The target is an AraC-type arabinose-binding/dimerisation domain-containing protein from Actinomycetes.

Target sequence: MLIRLDDPPAVANVGVGVHGTTGLRDVFELPDLWQLHLYGYAAELTVGDTTHAIRPGRVSLIPPGARVEYRYRGRSEHLYAHFSAPGRARRAAYP

Starting antibody Fv, with each chain numbered sequentially: VH: QVQLQQSGAELVKPGASVKLSCKASGYTFTDLVIQWVKQRPGQGLEWIGEIQAANGNTNYNQKFKGKATLTVDTSSSTAYMQLSSLTSEDSAVYYCANTFFEDDYWGQGTTLTVSS VL: DVVMTQTPLSLPVSLGDQASISCRSSQSLQGAFGINYLHWYLQKPGQSPKLLIYKGSKRFSGVPDRFSGSGSGTDFTLKISRVEAEDLGVYFCSQDDYLPITFGGGTKLEIK

The two are predicted to dock like this:
């Protein structure tokens, strides 16, 4: 993962996300924003053909335009920040 | 190495409660999702529910709500399942397992016999 | 609940035969990226279940290449190309795409 550290990110949202209460799968894509998640639950995160384990206390950093699928194991609560990273950093980032 | 060690066989009377244990070793216990599975002869495998060790969050199969209660004790790296109001239908082998993500760790099973 | 229907219930074979076991789910187990959340286990007498094939077609560590899984969506097949004595036991399919996790009724692979 490569991001520019000399340009501060512009935070668009912060909050608490709650998922998995009505359905166990969600698909997300934010075309213009990075997503930082701090997880309090066990779940799976899939990007393309690669699946990652989500565990309490872990974080992820999802680049703009990445399409991801979460598989939750019931009520799933995480902290999030959505932000833009101005400058020339163009590489995809995953946790 | 990685091991789920279950408590020994139980013989109990109808109407009683029992608490089965599942001790984990060779893991970071708070990484585990401890699942419980019932197996009666001729009835296959039934998922009872699960508990996330790090936060105590549970999911129950609706069939077992009110029958099973799942807990963890992180200080002893042990998961527990309490079964209440026992009947002969509760006689089975009970497994604890962690099959979250790509794991395949199963305890050896605990035989519960409910007999008058 | 997702119903997992397994056939046959009993599969008598001679050693060296090919064996084929079917599993059907009442709902698609395929995710947005084409991953199938269907798994195959073998339970030998007196033992706990052990994972053979995960995500429809991937062999678990240490599983011989005579085991293969195929299918997608709602229809899945486990094949054993040449049955050996150590392959005997009860095979279960399982899905973990929906809660509760559910299992097929099992297929007993046994000698004729």
């Amino acid at each position: 993962m490569l991001i520019r550290l000399d340009d501060p990110p512009a935070v668009a949202n912060v909050g608490v996300g709650v998922h998995g209460t009505t359905g166990l799968r969600d698909v997300f894509e934010l075309p213009d924003l990075w997503q930082l998640h701090l997880y309090g639950y066990a779940a799976e995160l899939t990007v393309g053909d690669t699946t990652h384990a989500i565990r309490p206390g872990r974080v992820s950093l999802i680049p703009p335009g990445a399409r991801v699928e979460y598989r939750y194991r019931g009520r799933s609560e995480h902290l999030y920040a959505h932000f833009s990273a101005p400058g020339r950093a163009r590489r995809a980032a995953y946790p | 190495q990685v091991q789920l060690q279950q408590s020994g066989a139980e013989l109990v009377k109808p109407g009683a409660s029992v608490k089965l244990s599942c001790k984990a070793s060779g893991y970071t216990f708070t990484d585990l999702v401890i699942q419980w599975v019932k197996q009666r002869p001729g009835q296959g495998l039934e998922w009872i529910g699960e508990i996330q060790a790090a936060n105590g969050n549970t999911n129950y199969n609706q069939k077992f709500k009110g029958k099973a209660t799942l807990t963890v004790d992180t200080s002893s790296s042990t998961a527990y399942m309490q079964l209440s109001s026992l009947t002969s239908e509760d006689s089975a082998v009970y497994y604890c397992a962690n099959t979250f993500f790509e794991d395949d760790y199963w305890g050896q099973g605990t035989t519960l016999t409910v007999s008058s | 609940d997702v119903v997992m229907t397994q056939t046959p219930l009993s599969l008598p074979v001679s050693l060296g035969d090919q064996a084929s076991i079917s599993c059907r789910s009442s709902q698609s187990l395929q995710g947005a990226f084409g991953i199938n959340y269907l798994h195959w286990y073998l339970q030998k007498p007196g033992q706990s279940p052990k994972l053979l094939i995960y995500k429809g077609s991937k062999r678990f560590s240490g599983v011989p290449d005579r085991f293969s899984g195929s299918g997608s969506g709602t229809d899945f097949t486990l094949k054993i190309s040449r049955v050996e004595a150590e392959d005997l036991g009860v095979y279960f399919c399982s899905q973990d795409d929906y809660l509760p996790i559910t299992f097929g009724g099992g297929t007993k692979l046994e000698i004729k």

Every structure and binding outcome described here is a computational prediction, not a measurement.

In CDR-H3, VH F100 rests against target A42, A43, R55 and R73, while VH F101 covers target E44, T51, H52 and A53. What does VH F100V/F101N do?

Prediction: Computed binding goes down. Valine reaches only R73, and asparagine keeps just A53 and a backbone hydrogen bond to E44. The smaller side chains probably leave too much of this surface uncovered.

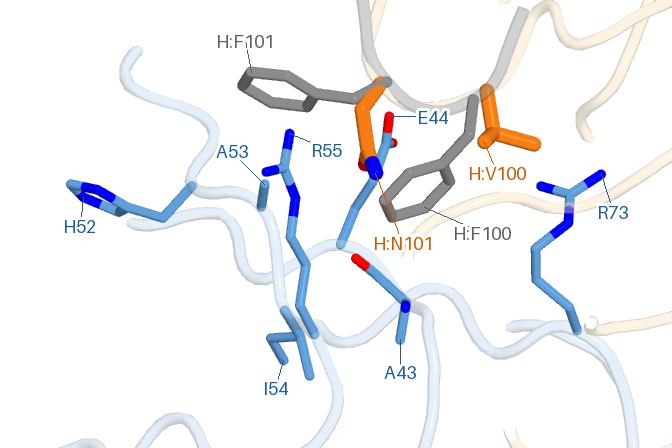
VH F100V/F101N near target E44, A53 and R73, with old side chains gray, new ones orange and target residues blue. The close-ups each come from a single predicted structure, whose polar contacts are dashed; some don't hold up in repeat predictions, and the text doesn't count them.

VH E50 in CDR-H2 forms a salt bridge with target R73, and VL L99 in CDR-L3 touches target L24 and R73. How does the aromatic pair VH E50Y/VL L99F fare?

Prediction: It is predicted to be tolerated, without gain, so the starting sequence remains the working design. Tyrosine lies against R73, and phenylalanine keeps leucine's partners. Packing may compensate for the lost salt bridge.

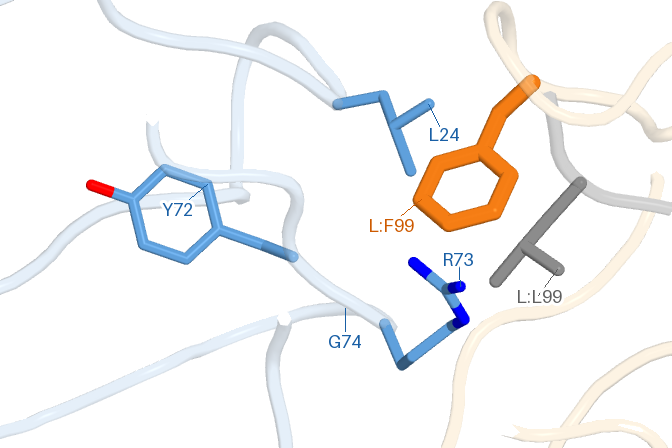
VL L99F beside target L24 and R73.

In CDR-L3, VL D96 pairs with target R71, and VL D97 with target R25 and R71. What follows from VL D96E/D97Q?

Prediction: Computed binding hardly moves. Glutamate forms a salt bridge with R73 instead, and glutamine hydrogen-bonds to R71. These arginines seem to accept more than one arrangement of polar partners.

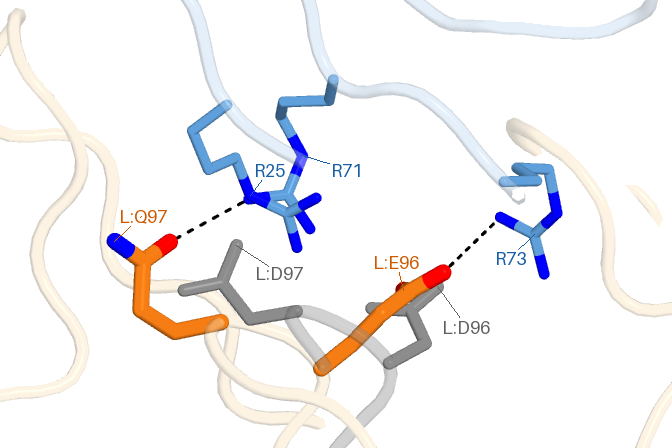
VL D96E/D97Q with target R25, R71 and R73.

VL A32 in CDR-L1 hydrogen-bonds through its backbone to target E69, and VL D96 has its salt bridge to target R71. What about the bulkier VL A32R/D96W?

Prediction: The modelled interface deteriorates. The new arginine touches target V27 but sits near the positive R67, while tryptophan keeps only a backbone bond to R71. Repulsion, bulk and lost charge pairing could each contribute.

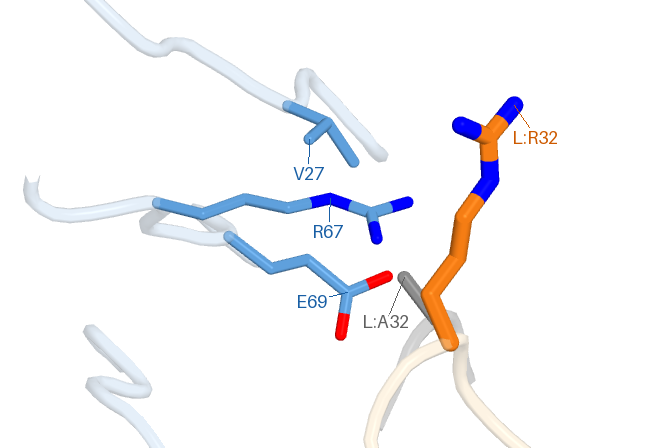
VL A32R near target V27, R67 and E69.

VH D31 in CDR-H1 touches target R55 and bonds to it through the backbone, and VL Y37 in CDR-L1 leans on target R71. Does VH D31F/VL Y37R change the balance?

Prediction: Predicted binding is about the same. Phenylalanine preserves the R55 contacts. Arginine gains a salt bridge to target E44 but lies close to R71, which loses its salt bridge with VL D96. These effects may cancel.

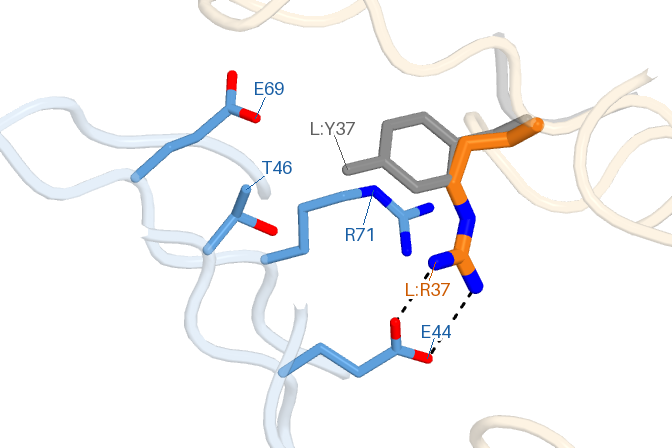
VL Y37R with target E44 and R71.

VL F33 in CDR-L1 spreads over target T46, V47, G48, R67, V68 and E69, and VL D96 pairs with target R71. How does the mutant VL F33S/D96E compare?

Prediction: The modelled interface holds steady. Serine gives up most of the packing but hydrogen-bonds to E69, and glutamate retains only a backbone bond to R71. The serine bonds and a new salt bridge from VL K55 to target E44 may make up the difference.

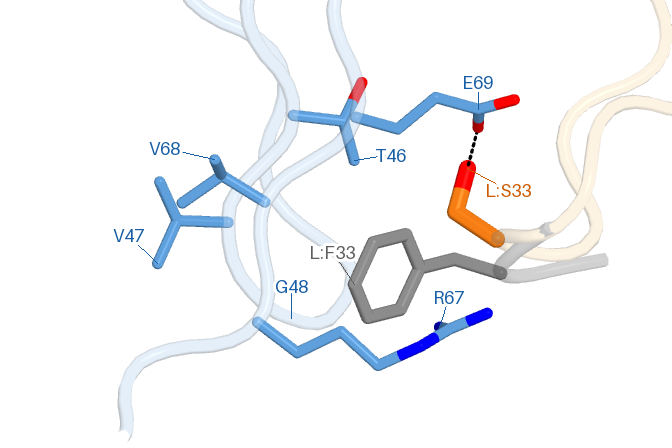
VL F33S near target T46, R67 and E69.

VL G31 in CDR-L1 only grazes target R25 and E69, while VL D97 forms salt bridges with target R25 and R71. What happens with VL G31D/D97R?

Prediction: Predicted binding is weaker. Aspartate lands near E69, and arginine near R25, with the D97 salt bridges gone. Each edit brings like charges together, a plausible cause of the decline.

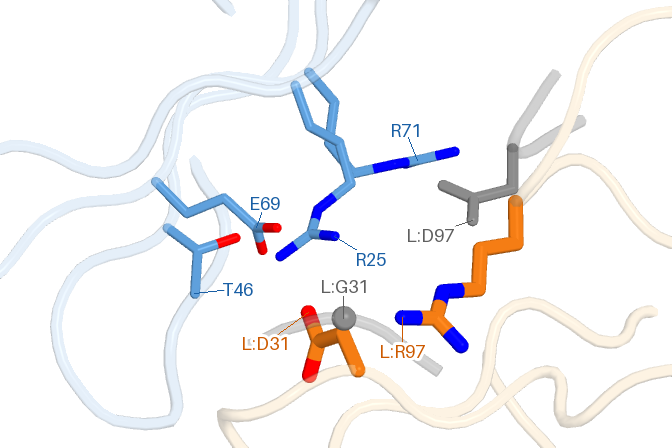
VL G31D/D97R with target R25, E69 and R71.

VL L99 sits against target L24 and R73. What does VL L99F do by itself?

Prediction: Computed binding goes up, and this mutant becomes the working design. The partners are unchanged, so the contacts alone do not explain the gain, though a broad ring may fit them more closely. In hindsight, VH E50Y probably masked this benefit.

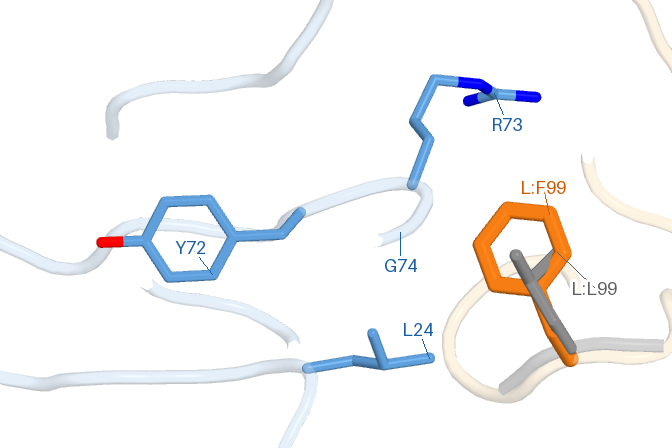
VL L99F with target L24, Y72, R73 and G74.

VL A32 has its backbone bond to target E69, and VL F99 touches target L24 and R73. What if VL A32F/F99L moves the ring from one loop to the other?

Prediction: The pair is predicted to be damaging. The new phenylalanine meets target V27, R67 and E69, but leucine touches only L24. Undoing the previous gain may be enough to explain this, leaving the effect of A32F uncertain.

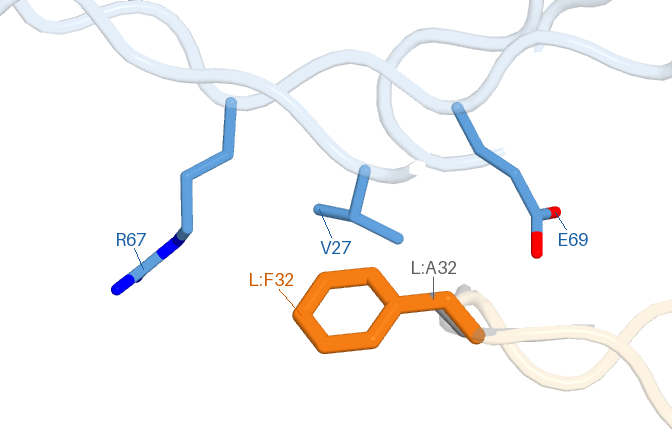
VL A32F beside target V27, R67 and E69.

VH F101 covers target E44 and the stretch from T51 to A53, and VL D96 pairs with target R71. How does VH F101N/VL D96Y fare?

Prediction: Computed binding falls sharply. Asparagine touches only A53. Tyrosine lies against R71, but that arginine loses its salt bridges to both VL positions 96 and 97. Weakening a packing patch and a charged patch together probably accounts for the large drop.

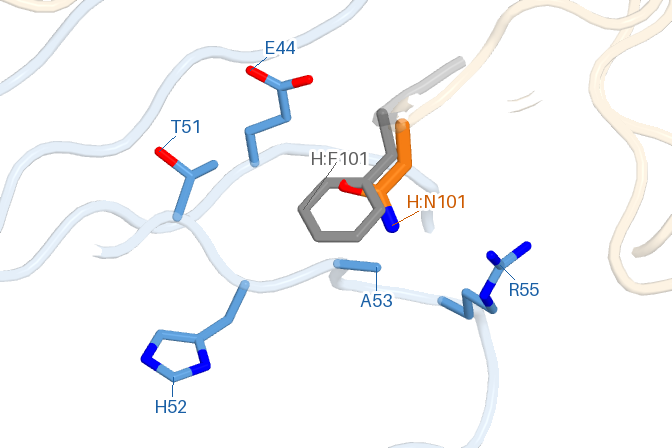
VH F101N with target E44, T51, H52 and A53.

VH F100 contacts target A42, A43, A53, R55 and R73, while VL D97 pairs with target R25 and R71. What is the effect of VH F100V/VL D97W?

Prediction: The modelled interface gets worse. Valine again reaches only R73, and neighbouring VH F101 slips off target T51 and H52. Tryptophan lies against R25 and R71 but cannot balance their charge. Either edit could be responsible.

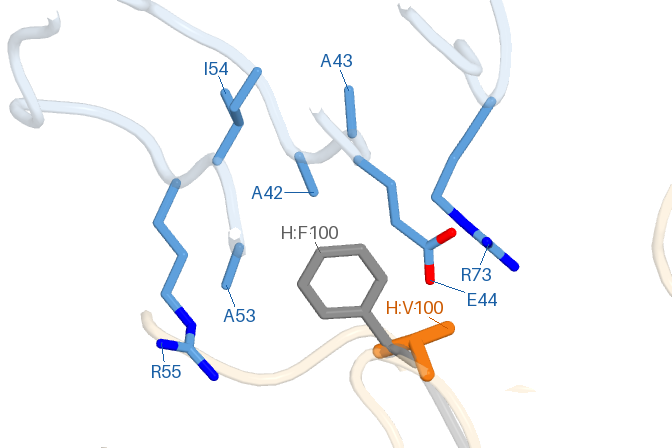
VH F100V near target A42, A43, R55 and R73.

VH E50 has its salt bridge to target R73, and VL G31 makes only slight contact with target R25 and E69. Where does VH E50Q/VL G31S lead?

Prediction: Predicted binding is stronger, and both edits join the working design. Glutamine hydrogen-bonds to the R73 backbone, while serine touches R25 and hydrogen-bonds to E69. Elsewhere, CDR-H2 trades bonds to target G40 and A42 for one to R75. Serine plausibly suits a spot between opposite charges, although the credit cannot be divided between the edits.

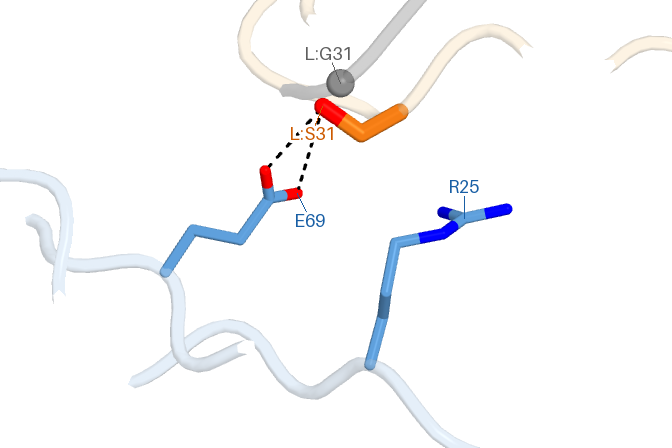
VL G31S with target R25 and E69.

VH F100 now touches target A42, A43, A53 and R73, and VL F99 touches only target L24. What comes of VH F100M/VL F99L?

Prediction: The mutant is predicted to be tolerated, but is not carried forward. Methionine reaches A42 and R73, and leucine keeps L24. A long, flexible side chain may span this gap as valine does not, and the VL 99 ring may matter less in this setting.

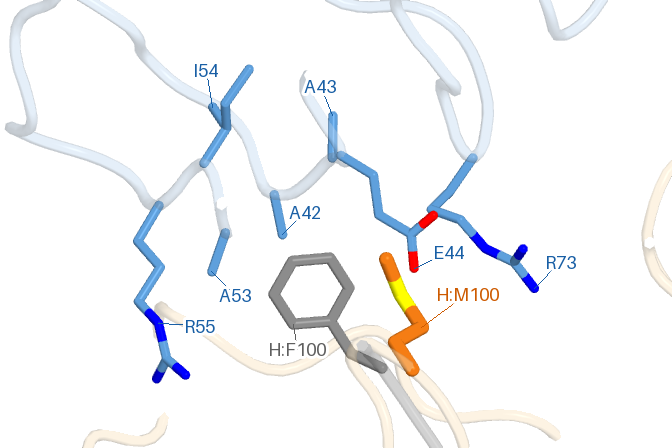
VH F100M near target A42, A43 and R73.

VH T30 in CDR-H1 just brushes target P56, and VL I101 in CDR-L3 has no consistent target contact. What does VH T30V/VL I101D do?

Prediction: The modelled interface improves, and the working design takes both edits. Valine stays peripheral, whereas aspartate forms a salt bridge with target R73, whose side chain also gains a hydrogen bond from VH Q50. VH D31 loses a salt bridge to target R55. The new pairing with R73 is the likelier source of the gain, though it is not tested alone.

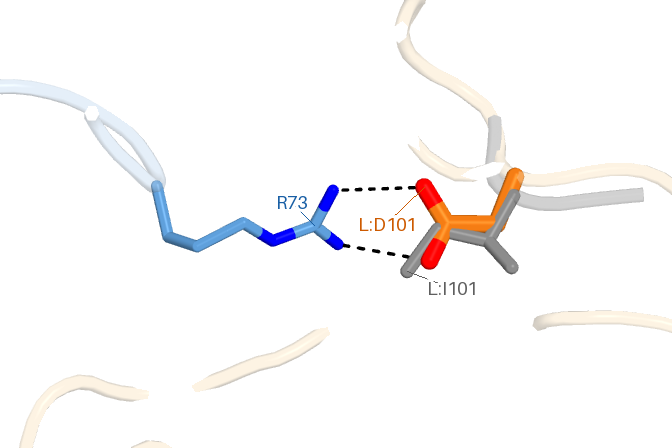
VL I101D with target R73.

Also in CDR-H1, VH V30 and Q35 lightly touch target P56 and R73, respectively. How does VH V30T/Q35R compare?

Prediction: Computed binding is essentially unchanged, so the working design stands. Threonine remains peripheral, and arginine sits near the positive target R71 and R73. The return of the salt bridge between VH D31 and target R55 may offset any repulsion.

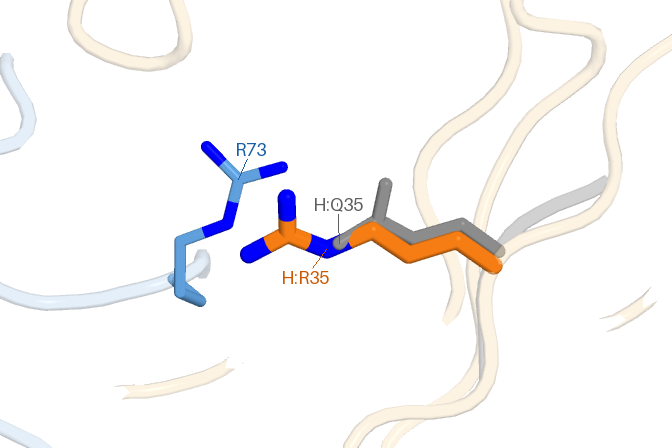
VH Q35R near target R73.

VH F100 rests against target A42, A43 and R73, and VL F33 against target V27, T46, R67, V68 and E69. What about VH F100I/VL F33Y?

Prediction: Computed binding goes down. Isoleucine reaches only R73. Tyrosine hydrogen-bonds to the R67 backbone but loses V27, V68 and the backbone bond to E69. The resemblance to the valine mutants points toward F100I, without clearing F33Y.

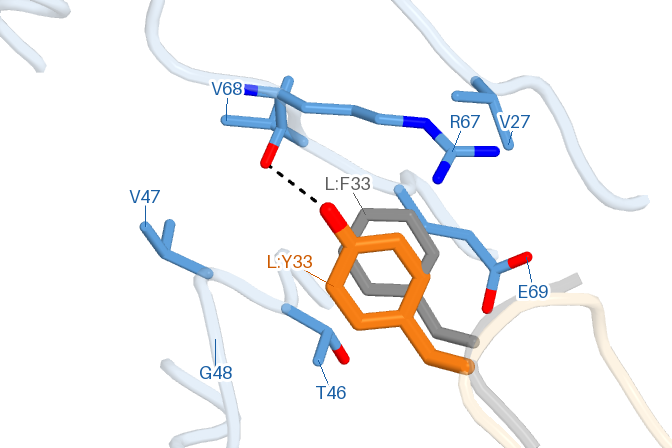
VL F33Y with target V27, T46, R67, V68 and E69.

The best design carries VH T30V/E50Q and VL G31S/L99F/I101D. Its predicted binding is far stronger than that of the starting Fv, and its interface is modelled with confidence.

Final sequence: VH: QVQLQQSGAELVKPGASVKLSCKASGYTFVDLVIQWVKQRPGQGLEWIGQIQAANGNTNYNQKFKGKATLTVDTSSSTAYMQLSSLTSEDSAVYYCANTFFEDDYWGQGTTLTVSS VL: DVVMTQTPLSLPVSLGDQASISCRSSQSLQSAFGINYLHWYLQKPGQSPKLLIYKGSKRFSGVPDRFSGSGSGTDFTLKISRVEAEDLGVYFCSQDDYFPDTFGGGTKLEIK

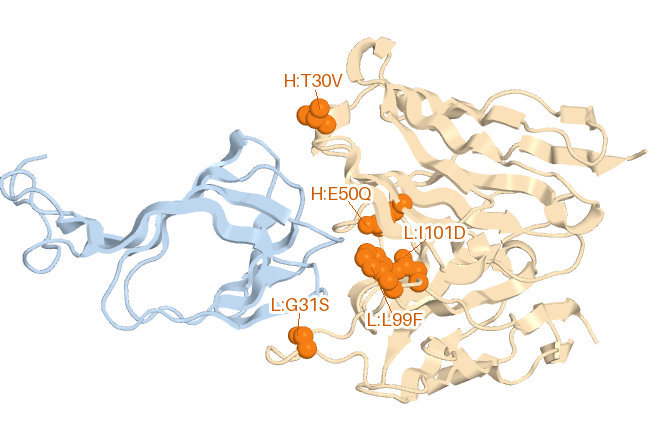
The final complex, with the target pale blue, the binder pale orange and side chains that differ from the start as orange spheres.

The predictions favor a binder that surrounds target R25, R71 and R73 with acidic or polar side chains, supplied here by VL D96, D97 and D101 and VH Q50. Individual salt bridges appear negotiable, since mutants with glutamate at VL 96 or glutamine at VL 97 hold their ground. Small, neutral serine at VL 31 appears to suit the space between target R25 and E69.

They also favor large hydrophobic side chains in CDR-H3: phenylalanine, or perhaps methionine, at VH 100 to span target A42 and R73, and phenylalanine at VH 101 to cover target E44 through its neighbours T51, H52 and A53. Phenylalanine at VL 99, beside target L24 and R73, is the only edit with a predicted benefit shown in isolation. VL F33 makes broad contact but seems more replaceable.

The edits to avoid are inferred from combined mutants with weaker predicted binding: valine or isoleucine at VH 100, asparagine at VH 101, aromatics at VL 96 or 97, and possibly large residues at VL 32. Placing a charge beside a like charge on the target, as with VL G31D or D97R, also looks risky, and is tolerated here only in mutants that gain a salt bridge as well.